The target is a YCII-related domain-containing protein from Bacillota.

Target sequence: MKHYLVKFERTDLKRWKKYVVPHVLYLKKLIKQGHLIVSGPTVNARKDKKEAYLIFKVKNRNVLMTLLEKDPFWYKGLISNYTIEEWKPLFGNLDQLTNEEFNNE

Starting nanobody, numbered sequentially: QLQLVESGGGLVQPGGSLRLSCEASGFSLFRKFVYWYRQAPGKQRELVAFIFGGGYAQYADSVKGRFTISRDNAKNTVYLQMNSLRPEDTAIYYCVTEIDKGGDFTLYWGKGTPVTVSS

All structures and outcomes here are computed predictions about the binding interface, not measurements.

The binder's Arg31 grazes target Lys28, Glu100 and Phe102, and its Tyr35 rests on target Val21. Up, down, or flat: binding after R31K+Y35K?

Prediction: Down, sharply. The variant finds no reliable placement. Putting a charge against valine is the likelier culprit, though neither change is tested alone.

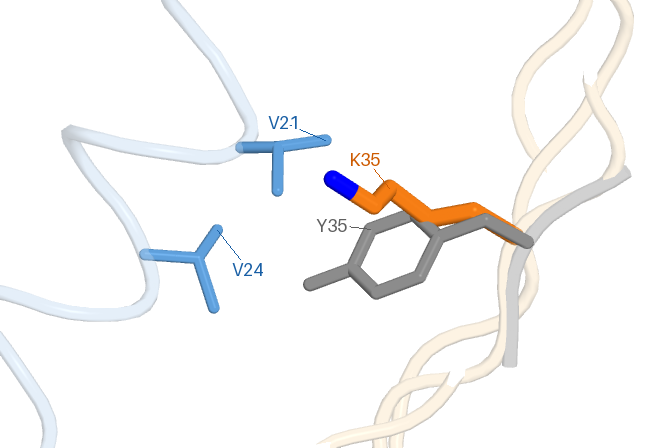
Y35K overlaid on the incumbent's pose near target Val21 and Val24, with the old side chain gray, the new orange and target residues blue. Throughout, dashed lines are the polar contacts of just the one model drawn; the text goes by what most predictions agree on, which may be fewer bonds.

The binder's Phe30, in CDR1, lies against target Glu100 and Phe102. Does F30Y make this a better binder?

Prediction: No, it's about the same. Tyr30 keeps no steady contact, suggesting that these contacts matter little. The starting design remains the incumbent.

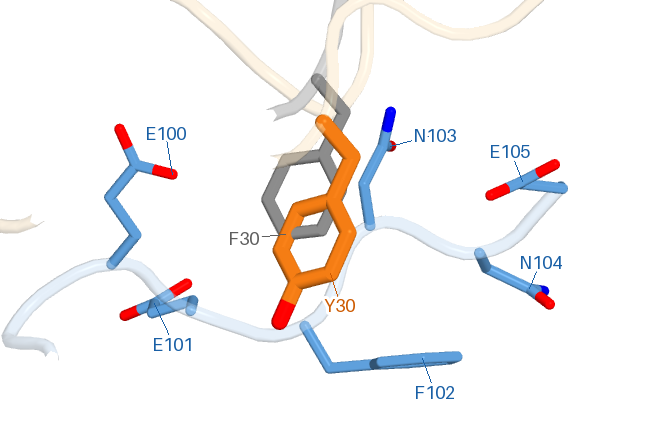
F30Y beside target Glu100 through Glu105.

In CDR2, the binder's Phe50 covers target Trp16 and Val20. Could you say whether the binder attaches better after F50L?

Prediction: No, about as before. Leu50 keeps Val20 but loses Trp16, while binder Phe33 gains target Lys28. A smaller hydrophobic residue seems sufficient, but the change is not kept.

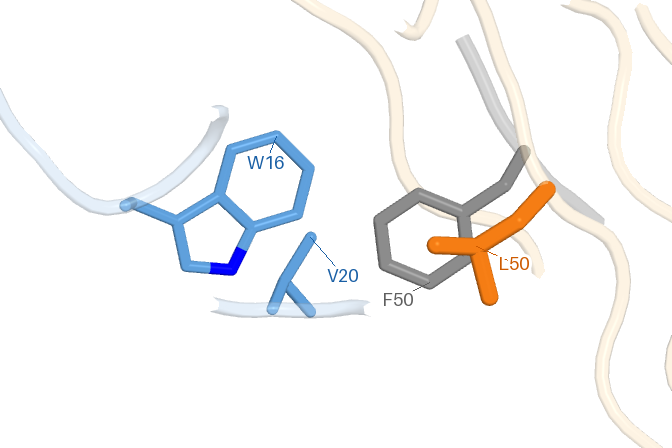
F50L beside target Trp16 and Val20.

The binder's Glu98, in CDR3, touches target Leu25 and forms a salt bridge with Lys28. True or false: E98Y would favor binding?

Prediction: False; it would strongly disfavor binding. No dependable pose emerges, probably because tyrosine removes the charge pairing and adds bulk.

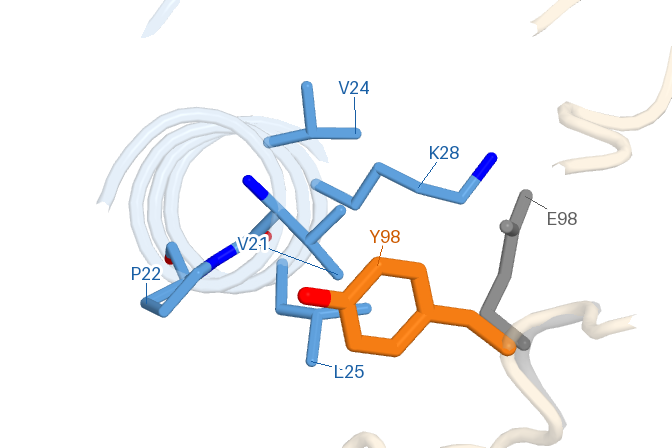
E98Y overlaid on the incumbent's pose near target Leu25 and Lys28.

The binder's Tyr56 brushes target Asn99, while its Leu107 nestles against target Val21 and Leu25. Is Y56L+L107Y harmful or helpful?

Prediction: Very harmful, apparently. The docking becomes uncertain. Tyr107 may crowd the target helix, but the effects cannot be separated.

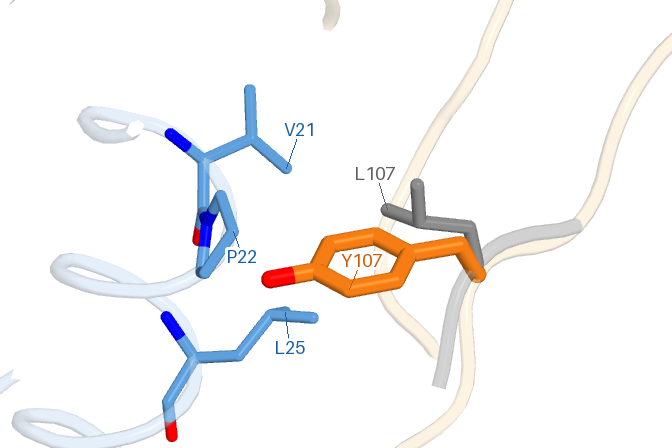
L107Y overlaid on the incumbent's pose near target Val21, Pro22 and Leu25.

The binder's Gly53 just reaches target Glu100, and its Glu98 pairs with target Lys28. Up, down, or flat after G53R+E98W?

Prediction: Far down, with no convincing pose. Another ring replacing the acid could explain it, although Arg53 may contribute.

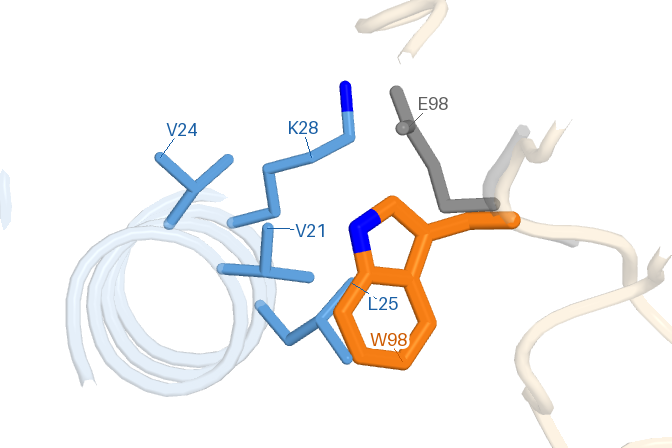
E98W overlaid on the incumbent's pose near target Leu25 and Lys28.

The binder's Phe105 spans target Leu25, Lys28 and Lys29, along the helix that binder Tyr35 and Glu98 also touch. Does Y35W+E98W+F105D make a better binder?

Prediction: No, a much worse one. Its placement is unresolved, plausibly because a salt bridge and two packing positions are disturbed together.

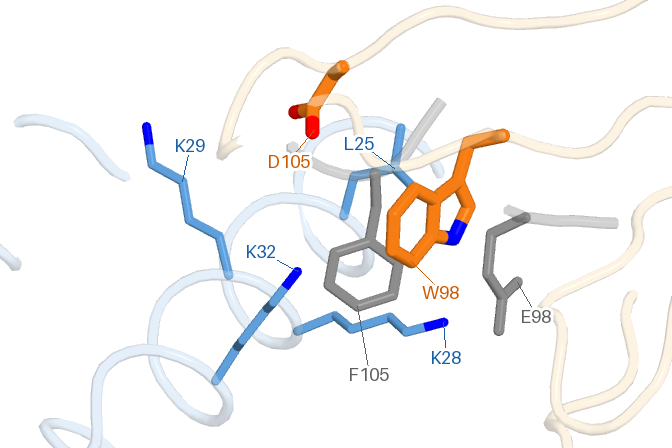
E98W+F105D beside target Leu25, Lys28, Lys29 and Lys32.

Return to the binder's Phe50, against target Trp16 and Val20. Would you say the binder attaches better after F50T?

Prediction: No, far less well, and without a settled pose. Unlike leucine, threonine is probably too small and polar to cover this patch.

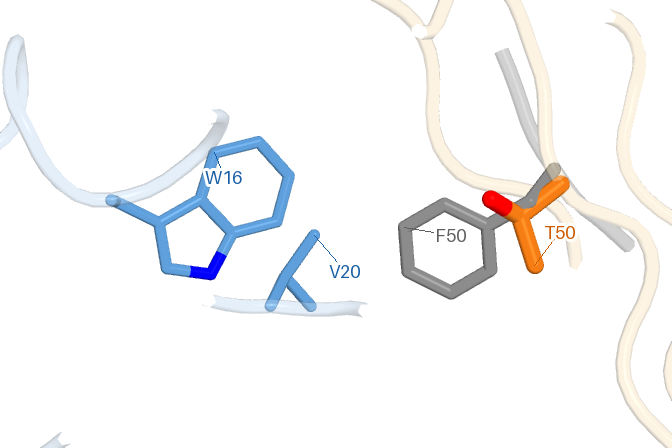
F50T beside target Trp16 and Val20.

True or false: F50W, enlarging the ring that meets those same target residues, would favor binding?

Prediction: False; it would disfavor binding, though less than threonine. The pose is again uncertain. The site seems to prefer a hydrophobic residue of moderate size.

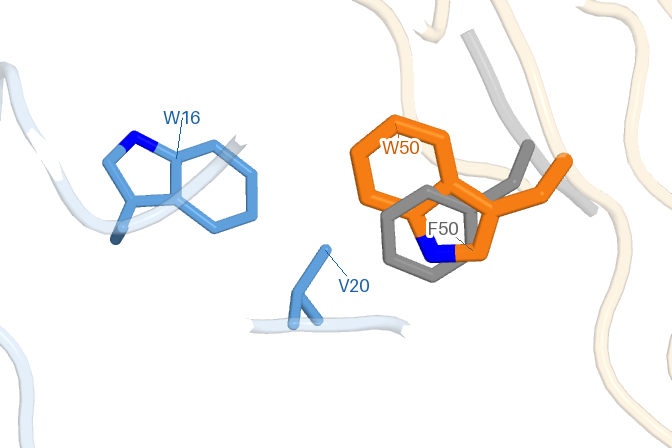
F50W beside target Trp16 and Val20.

The binder's Phe30 meets target Glu100 and Phe102, its Gly54 skims target Asn99 and Glu100, and its Phe105 lies along the helix. Is F30W+G54R+F105L harmful or helpful?

Prediction: Very harmful, apparently. No clear docking emerges. Leucine may cover the helix less fully, but any of the three changes could be responsible.

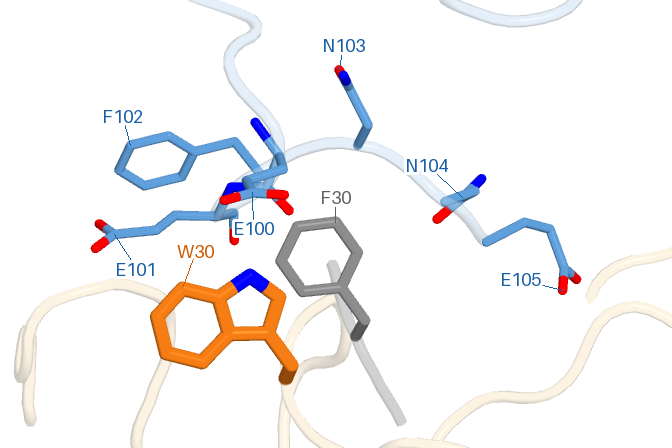
F30W beside target Glu100 through Glu105.

The binder's Asp104, in CDR3, forms a salt bridge with target Lys29. Up, down, or flat after D104R?

Prediction: Steeply down, with no reliable placement. Arginine presumably turns attraction into repulsion.

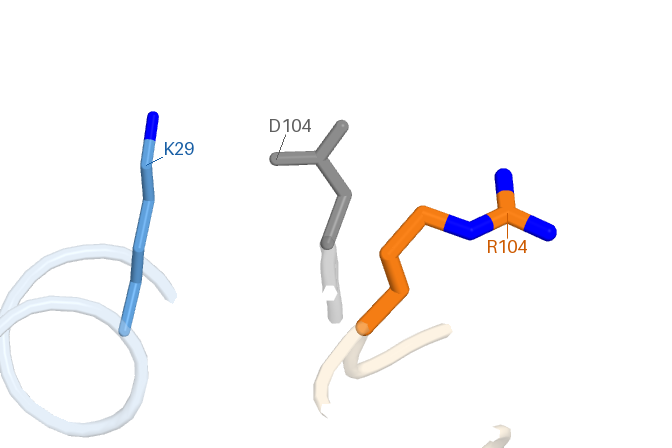
D104R beside target Lys29.

Does D104F, replacing that partner of target Lys29 with an uncharged ring, make a better binder?

Prediction: No, a far worse one, again without a dependable pose. Since a neutral replacement also fails, the acid itself seems important.

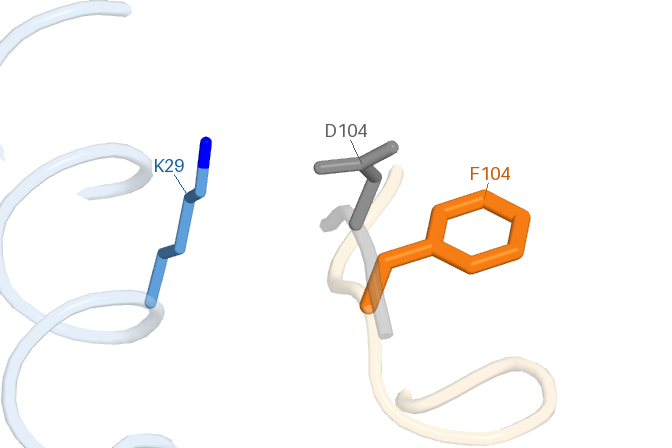
D104F beside target Lys29.

The binder's Asp100 pairs with target Lys32, as its Asp104 does with Lys29. Could you say whether attachment improves after D100Q+D104Y?

Prediction: No, it weakens greatly, and the pose is unresolved. Both acids are gone, but losing Asp104 may suffice, leaving the importance of Asp100 open.

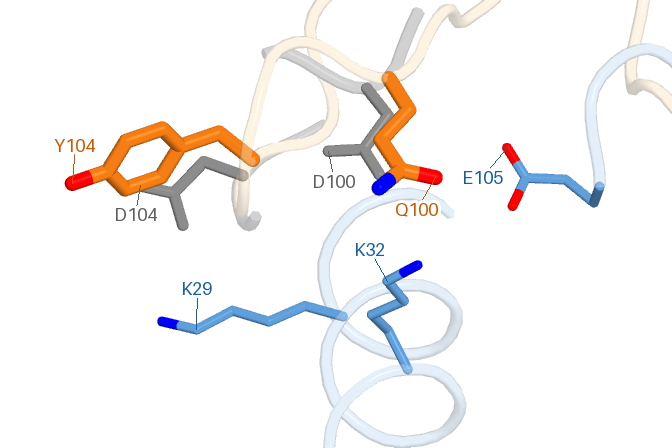
D100Q+D104Y beside target Lys29, Lys32 and Glu105.

The binder's Leu107 sits against target Val21 and Leu25. True or false: L107H would favor binding?

Prediction: False; it would heavily disfavor binding. There is no convincing pose, and a polar ring likely suits these aliphatic neighbors poorly.

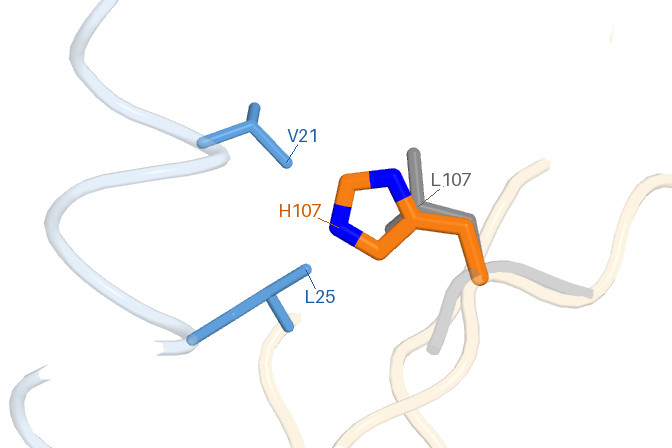
L107H overlaid on the incumbent's pose near target Val21 and Leu25.

The binder's Arg31 and Gly54 both lightly touch the target's C-terminal stretch around Glu100. Is R31F+G54N harmful or helpful?

Prediction: Helpful, apparently, and this variant becomes the incumbent. Phe31 lies against target Thr98, Asn99 and Phe102 and makes a backbone hydrogen bond to Lys28. Binder Asn54 grazes target Glu101, and binder Tyr56 gains target Pro41. The added packing may explain the gain, but neither change is isolated.

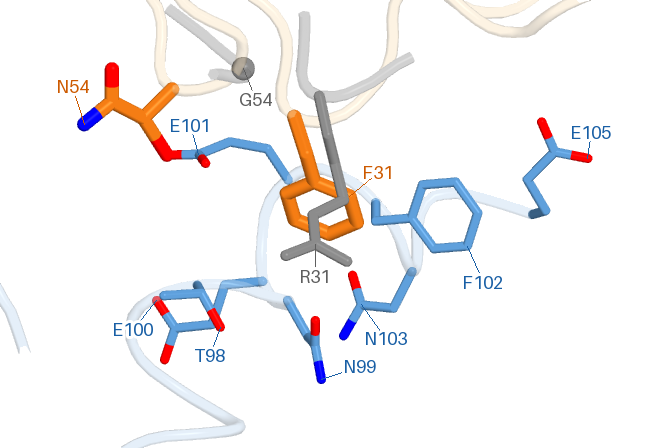
R31F+G54N beside target Thr98, Asn99, Glu101 and Phe102.

In this incumbent, the binder's Glu98 contacts only its salt-bridge partner, target Lys28. Up, down, or flat after E98D?

Prediction: Up, and the change is kept. Asp98 retains the bridge and also touches target Leu25, while framework Leu47 reaches target Val21. The shorter acid may let the binder sit closer.

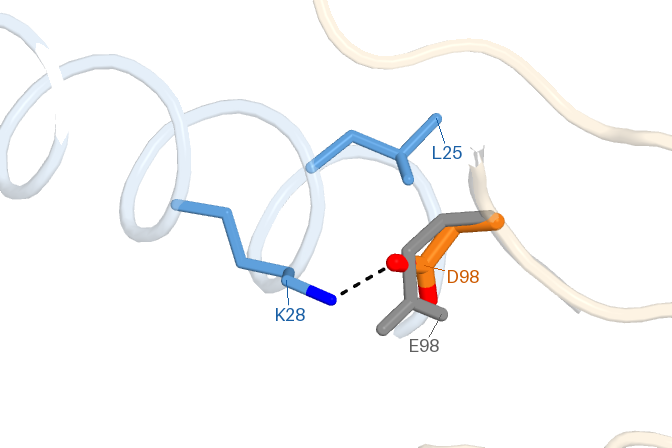
E98D beside target Leu25 and Lys28.

The binder's Phe31 now has no steady target contact, nor do its Phe52 and Ala57. Does F31R+F52S+A57P make a better binder?

Prediction: Yes, a much better one, and all three changes are kept. The restored Arg31 only brushes target Thr98 and Asn103, while Ser52 and Pro57 make no lasting contact. Binder Phe33 gains target Lys28 and binder Leu47 gains target Trp16, but binder Tyr56 loses target Pro41 and binder Lys64 nears the like-charged target Lys50. These contacts do not readily explain so large a gain; CDR2 may be reshaped.

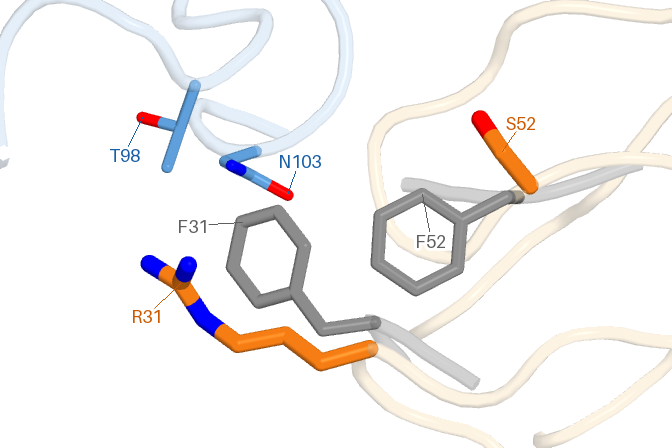
F31R+F52S near target Thr98 and Asn103, with the previous binder overlaid on the new pose.

The binder's Gln58 leans on target Trp16. Would you say the binder attaches better after Q58W?

Prediction: No, less well, so Gln58 stays. Trp58 touches target Trp16 and Lys17, but binder Tyr37 loses target Val21, and binder Leu47 shifts from Trp16 to Lys17. The larger ring may unsettle the framework's packing.

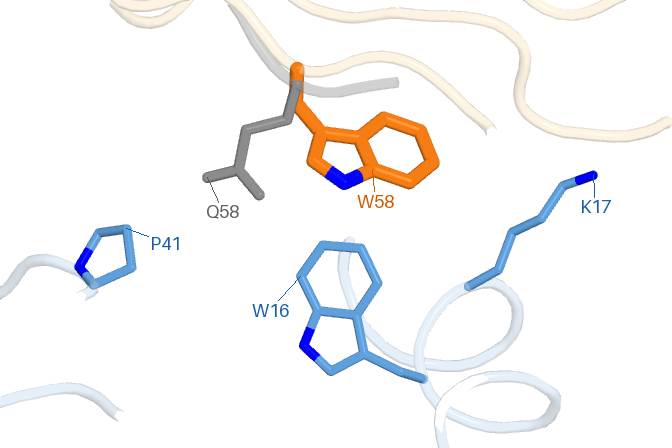
Q58W beside target Trp16, Lys17 and Pro41.

The best design carries F52S+G54N+A57P+E98D and is predicted to bind far better than the start: QLQLVESGGGLVQPGGSLRLSCEASGFSLFRKFVYWYRQAPGKQRELVAFISGNGYPQYADSVKGRFTISRDNAKNTVYLQMNSLRPEDTAIYYCVTDIDKGGDFTLYWGKGTPVTVSS

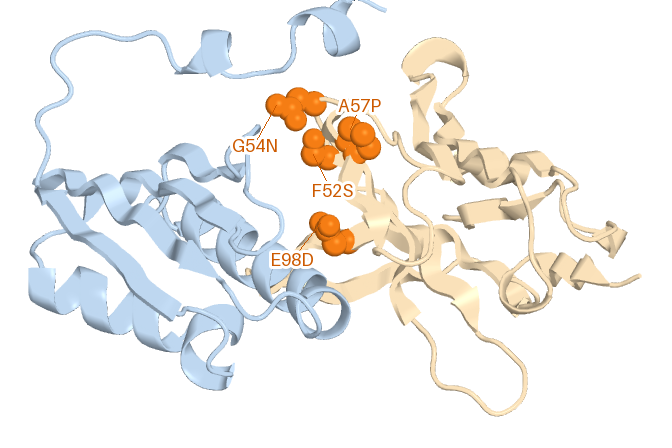
The final complex, with the target pale blue, the binder pale orange and side chains that differ from the start as orange spheres.

What, then, does this target want? The predictions favor CDR3 acids facing its helical lysines: binder Asp98, Asp104 and Asp100 opposite target Lys28, Lys29 and Lys32, respectively. Aspartate outranks glutamate at 98, while Asp100 is never tested alone.

They also favor hydrophobic cover. Binder Phe33, Tyr35, Tyr37, Leu47, Phe105 and Leu107 shield target Val21, Val24 and Leu25, and phenylalanine or leucine at binder position 50 suits the patch around target Val20. Ser52, Asn54 and Pro57 in CDR2 are supported only as parts of combined changes.

The predictions argue against a ring at binder position 98, a ring or positive charge at 104, polar replacements at 50 or 107, and tryptophan at 50 or 58.